The target is an Fe-S-cluster-containing protein from Bacteroidota: MPFNPEQHRQKALNQDKENKNFLERLKKRTPKDLDQKASEFHEESVETFNCLECANCCKSISPIVIDRDIDRIARHLKLRPSDLIDKYLRLDSDGDYVFQTSPCPFLMPDNYCMIYEVRPRACREYPHTDRKRFHQITPLTYRNTFICPIVLDVVEKLKQSYL

The starting binder is a nanobody of 124 residues: QVQLQESGGGLVQAGGSLRLSCTVSGRTDIVFYMGWFRQAAGKGREFVAAMDTLDGRTYHTDSVKGRFTISKDSAKNTMYLQMNSLKPEDTAVYYCAHALDANEILNPNKIDNWGQGTQVTVSS

A model of the two together, with the target as the first chain:
């Protein structure tokens, strides 16, 4: 079936209390192998879910674009950094650059990212389920279960693994 | 269900200040983003300011930057909009909203849960 954001959101809501409680327990009592298992399940999940069918994070999240991202992307697009900023970015209240528009201005109609090879660090690291010290981001992981099928799948697999 | 209750509106002279409040109840654990929108007479709702409830990052439309400050009191489940240096063009009904993701809270057409609104009138 093609990805349906509303169906995914409902699936996450049906599990949300269980997932929140589980993730809070992982923070309080962090298994020594948590990072390894989360990374393993992440790799399994990325083989299962097709981001070209999904692209929900590109449609839903406003990532921070850091100065090194700006330099790299501008070079790739053969723009000056100031031109990239004027055309695609804006400053938020904390002084961080974010994309001007939603969905992401680099998201193409086929869900491919026009700048995939040079995409911002935030996009490269998303959904963060293969991150070291996974226990430090359990509130973010809980939020991401509502957006990303990879995150929900990893959390489901972790729950099974530690039962 | 997330329930939202705005308060703190009123009549104020240009250059004055008001603080709006939005109290949240119900499923507060799925309130990931909160924000303020406003609707001037005869116009659509426009984004004013928003906050990520996890990391406190804030967003403001250009016309209110430096004048409006969004904040929260987690113990009271309340978000505030401190409005300083008010101008007649700030006159509007102000609405509180919440969303599950950042792009929804920035776009009034994607909000499906609004408070009832509070009137702010700035006289010249």

Residues are numbered sequentially along each chain, without an antibody numbering scheme. The site on the target includes a helical stretch with R9, D16 and K20, a largely nonpolar patch around Y142, R143 and F146, and loops and strands bearing S60, D92 and S102. All three of the binder's CDR loops reach it. Nothing here has been assayed: the structures and all effects on binding are a model's predictions.

The first step is N103L in CDR3, where the binder's asparagine rests against the target's S102. Relative to the running best, still the starting design, N103L makes a poorer predicted binder. The variant has no dependable pose, so its contacts cannot explain why.

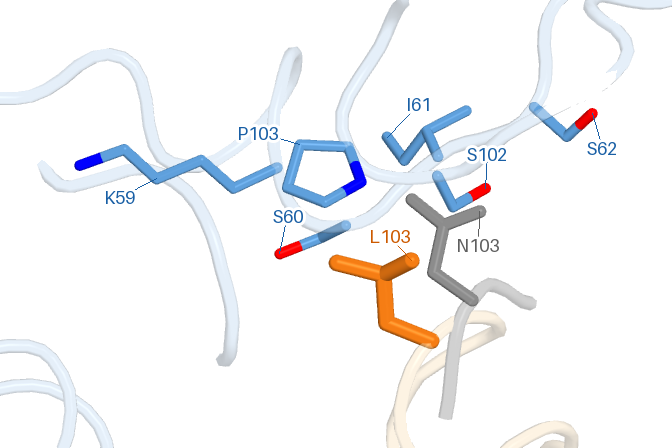
N103L beside the target's K59 to S62, S102 and P103, with the old side chain gray, the new one orange and target residues blue. Each close-up shows one of several predicted models, with close polar atoms joined by dashes; the text goes by what most predictions agree on, which may be fewer bonds.

Next, R27F replaces a CDR1 arginine that forms a salt bridge with the target's D16. The computed consequence for complex formation is a loss. The model cannot place this variant with confidence, but phenylalanine has no charge to offer an aspartate, which is a plausible cause.

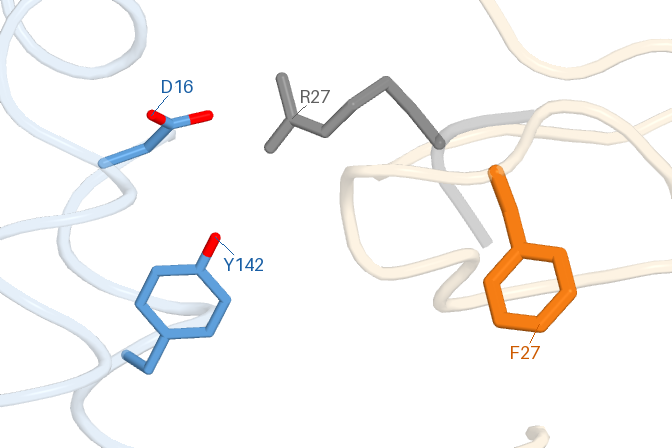
R27F, overlaid on the earlier design's pose, with the target's D16 and Y142.

In CDR2, T58R changes a threonine that hydrogen-bonds to the target's S93. It is expected to improve binding, and it joins the running best. The arginine makes a salt bridge and a backbone hydrogen bond with the target's D94. Its length and positive charge probably suit this acidic loop.

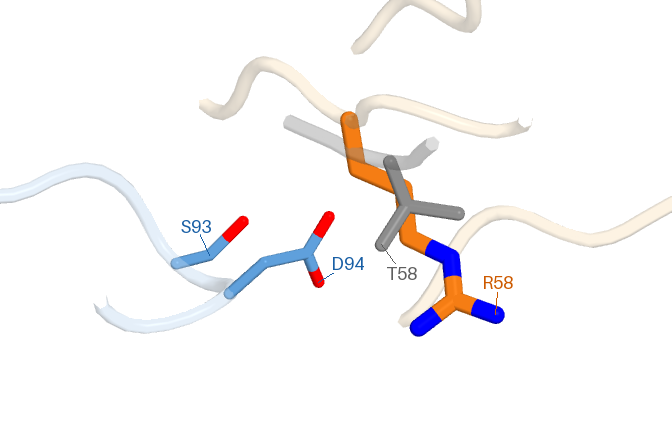
T58R with the target's S93 and D94.

E104N alters a CDR3 glutamate that pairs with the target's R9. Against the running best, it makes a far poorer predicted binder, with no reliable pose. Asparagine is shorter and neutral, so the salt bridge presumably needs the reach or charge that is removed.

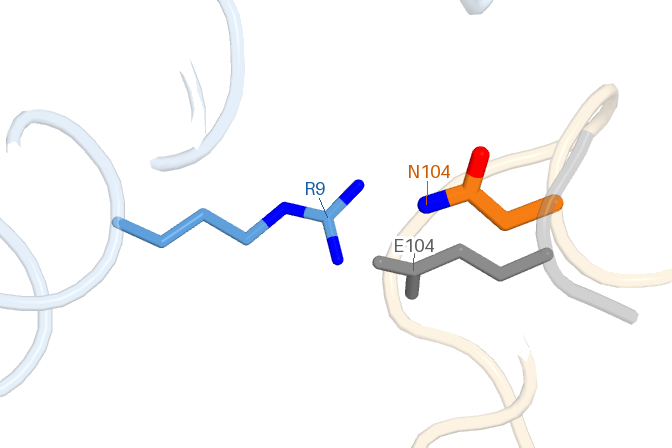
E104N with the target's R9.

F32S concerns a CDR1 phenylalanine that lies against the target's Y142, R143 and F146. The modelled result is a large loss in complex formation, and the placement becomes uncertain. A small polar serine probably leaves bare the surface that the ring covered.

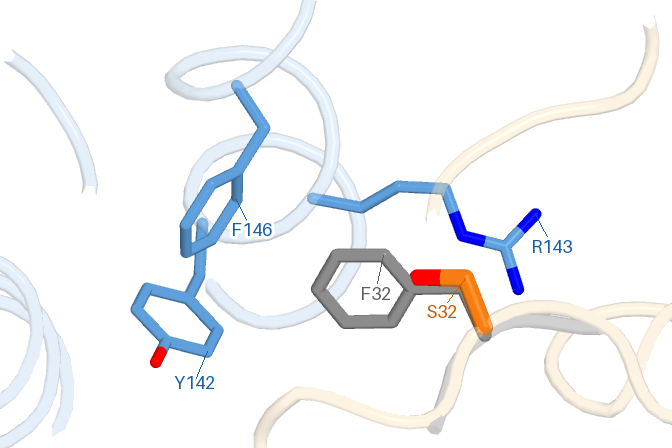
F32S, superimposed on the earlier design's pose, with the target's Y142, R143 and F146.

Also in CDR1, D29Q replaces an aspartate that touches the target's K20 and hydrogen-bonds to its Y142. The change is expected to weaken binding greatly. No trustworthy pose emerges, though a short, negative side chain may suit the neighboring lysine better than a longer, neutral amide.

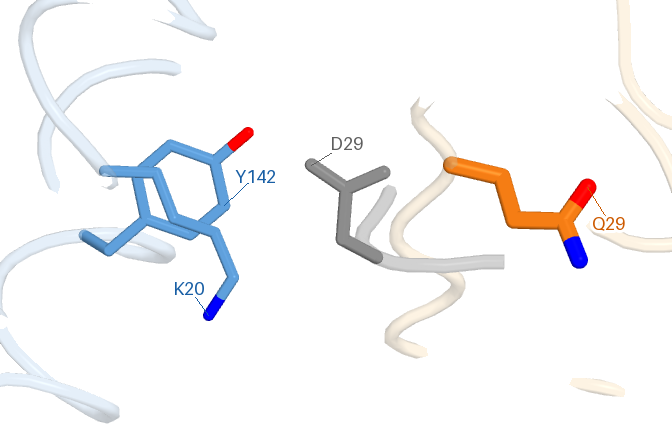
D29Q, laid over the earlier design's pose, with the target's K20 and Y142.

The binder's R57, in CDR2, forms a salt bridge with the target's D92, hydrogen-bonds to the backbone of S62 and leans on I64 and V98. Compared with the running best, R57W gives a much poorer predicted binder, without a settled pose. Tryptophan offers nonpolar surface, but its rigid, uncharged ring is unlikely to reproduce arginine's polar contacts.

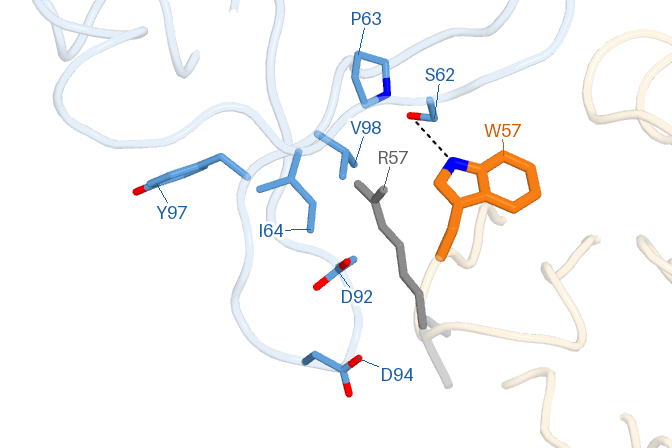
R57W amid the target's S62, P63, I64, D92, D94, Y97 and V98.

I30L reshapes a CDR1 isoleucine that only grazes the target's D16, Y142 and F146. For complex formation, the prediction is a gain, and the change is kept. Leucine settles against the target's L13 and F146, perhaps because branching farther from the backbone fits these nonpolar groups better.

Other contacts shift too. The binder's T53 gains a hydrogen bond to the target's R143, and its N103 touches the target's S60 and bonds to the backbone of K59. The binder's D29 loses its bond to the target's Y142.

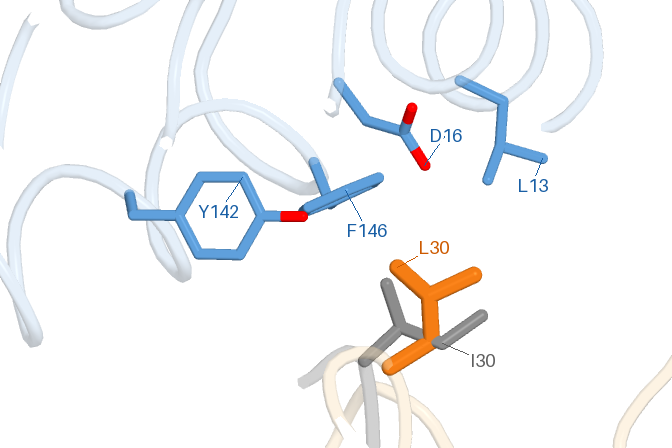
I30L with the target's L13, D16, Y142 and F146.

In CDR3, D101T exchanges an aspartate that pairs with the target's R9 and contacts its S60. It is expected to strengthen binding and is carried forward. Threonine gives up the salt bridge, stays against S60 and adds the target's I147. Its methyl group likely suits that isoleucine, while the binder's E104 remains to partner R9.

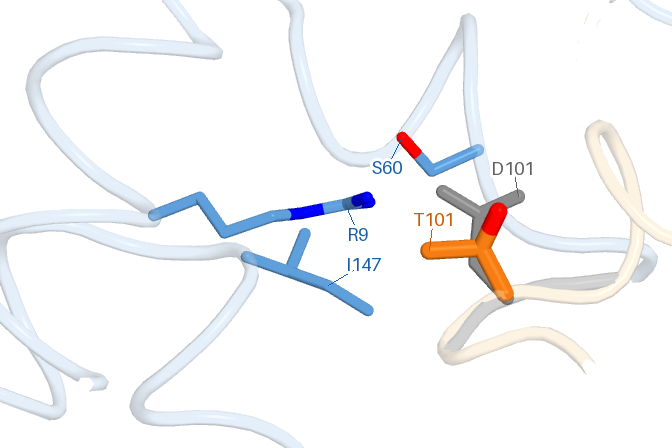
D101T with the target's R9, S60 and I147.

Y33L changes a CDR1 tyrosine that just brushes the target's R143. Relative to the running best, the variant is a poorer predicted binder. Leucine makes no lasting target contact. The binder's T53 loses its hydrogen bond to the target's R143, and its N103 loses a backbone bond to S60. New contacts from the binder's D29 to the target's Y142 and from L100 to I147 apparently do not compensate. The ring may help hold neighboring residues in place.

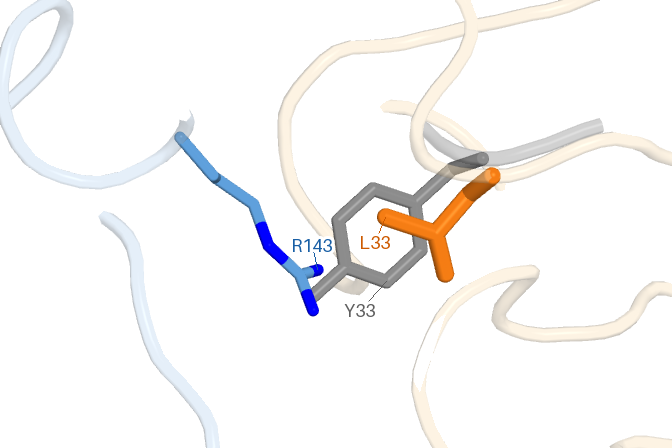
Y33L with the target's R143.

T101F returns to the binder's new threonine, which sits against the target's S60 and I147. The computed effect on complex formation is a loss. Phenylalanine touches the target's R9, F146 and I147 but leaves S60, and the binder's N103 loses a hydrogen bond to the target's S102. The bulky ring may disturb how CDR3 sits, despite the added nonpolar contact.

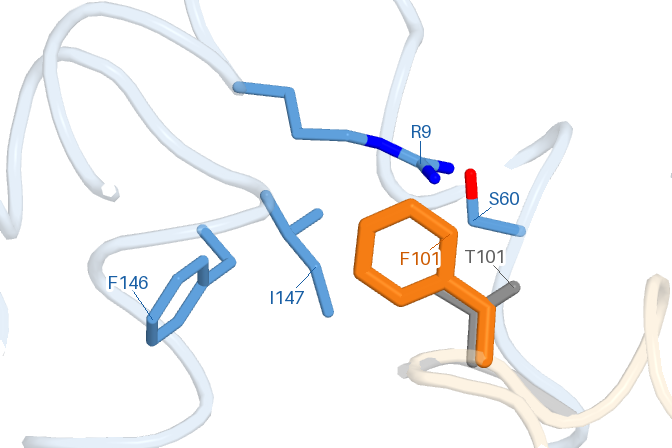
T101F with the target's R9, S60, F146 and I147.

Next door, L100Y replaces a binder leucine that rests on the target's R9. It is expected to leave binding about as it is, so the leucine stays. Tyrosine touches both R9 and the target's F146, suggesting that there is room for a ring here but little to earn from it.

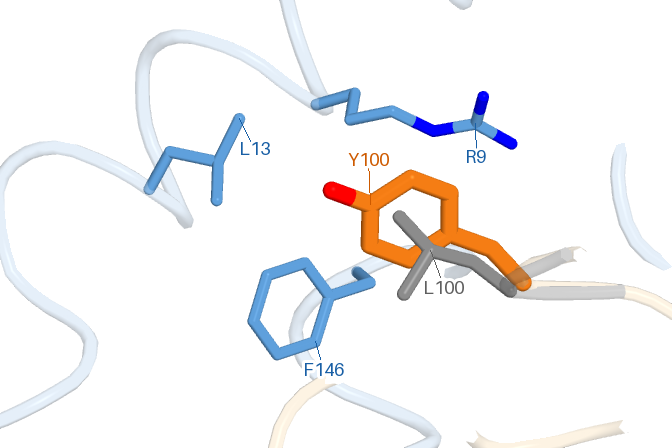
L100Y with the target's R9, L13 and F146.

F32L revisits the binder's phenylalanine on the target's Y142, R143 and F146, which also makes a backbone hydrogen bond with R143. Set against the running best, it yields a far poorer predicted binder. Leucine keeps R143 and F146 but loses Y142 and the backbone bond. The binder's T53 also lets go of R143, while its L30 now touches the target's D16. Taken with the serine result, this suggests that the site needs a broad, flat ring, beyond simple hydrophobicity.

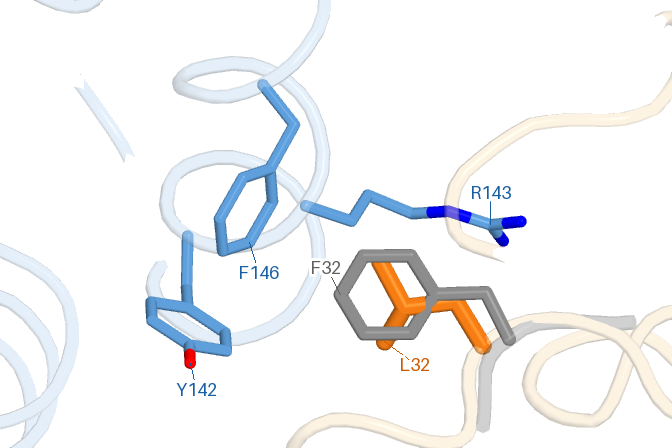
F32L with the target's Y142, R143 and F146.

L30K puts a charge where the binder's leucine meets the target's F146. The modelled outcome for complex formation is a loss. Lysine trades F146 for a salt bridge with the target's D16, and the bond from the binder's T53 to the target's R143 disappears. Nonpolar packing seems worth more here than another partner for D16, which the binder's R27 already serves.

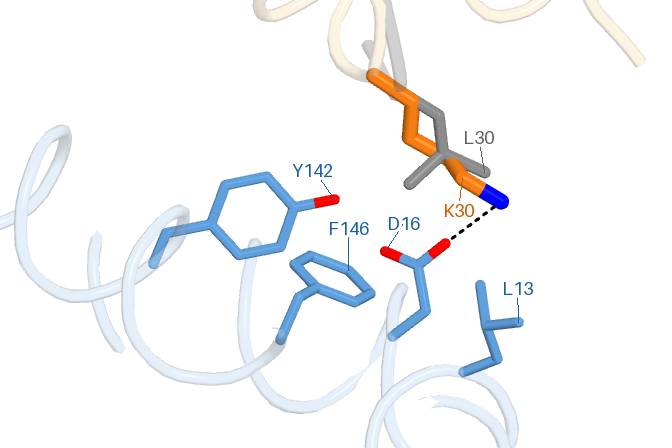
L30K with the target's L13, D16, Y142 and F146.

Y33F removes the hydroxyl from the binder's tyrosine at the edge of the target's R143. Binding is expected to stay much the same, and the tyrosine is retained. Phenylalanine skims R143 just as lightly. Alongside Y33L, this points to the ring as the useful part.

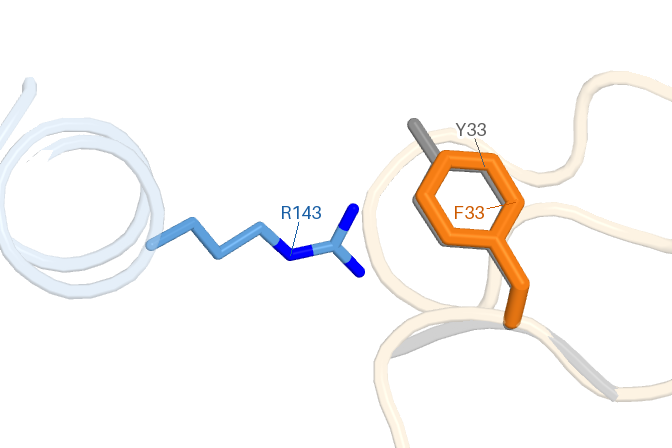
Y33F with the target's R143.

N103L is now tried on a design carrying I30L+T58R+D101T. Here the binder's asparagine touches the target's K59 and S60, shares a backbone hydrogen bond with S60 and bonds to S102. Relative to the running best, N103L makes a better predicted binder, and it is kept. Leucine preserves the backbone bond and nestles against the target's K59, S60, I61, S102 and P103.

The same change was predicted to hurt in the first step. The intervening changes may have seated CDR3 so that leucine can use this surface, though no variant shows which of them is responsible.

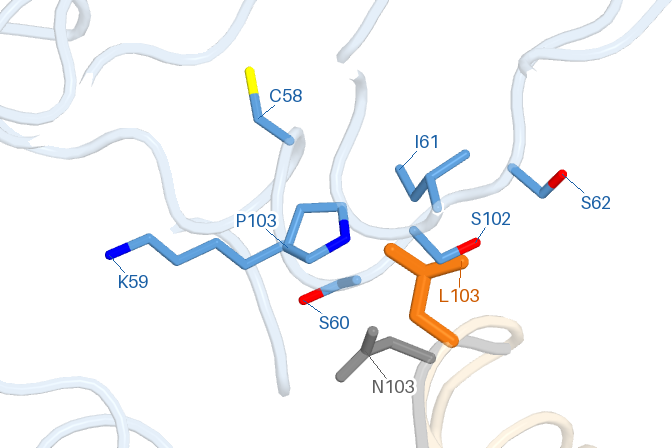
N103L with the target's C58 to S62, S102 and P103.

The best design overall carries I30L+T58R+D101T+N103L. Its predicted binding is far better than that of the start, and its interface is modelled with confidence. Its sequence is: QVQLQESGGGLVQAGGSLRLSCTVSGRTDLVFYMGWFRQAAGKGREFVAAMDTLDGRRYHTDSVKGRFTISKDSAKNTMYLQMNSLKPEDTAVYYCAHALTALEILNPNKIDNWGQGTQVTVSS

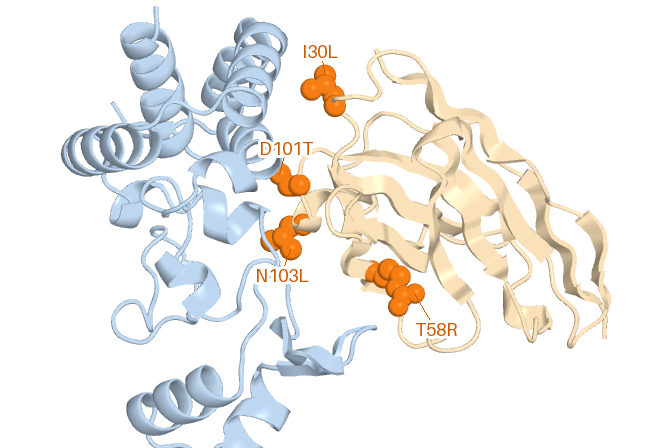
The whole final complex, with the target pale blue, the binder pale orange and the side chains that differ from the start as orange spheres.

For this target, the predictions favor an aromatic ring at binder position 32, against the target's Y142, R143 and F146. Leucine at binder position 30 extends that packing, and position 33 prefers a ring, with or without a hydroxyl. Around this patch they favor complementary charges: the binder's R27, R57, R58 and E104 pair with the target's D16, D92, D94 and R9, respectively, and its D29 lies by K20. The binder's D52 and L54 also hold the target's R143, though neither was varied.

In CDR3, the predictions favor a compact, neutral threonine at 101, accept leucine or tyrosine at 100, and favor leucine at 103 only with the other changes in place. They argue against shrinking F32, removing the charge at binder positions 27, 29, 57 or 104, adding a bulky ring at 101, and trading the packing at 30 for another salt bridge.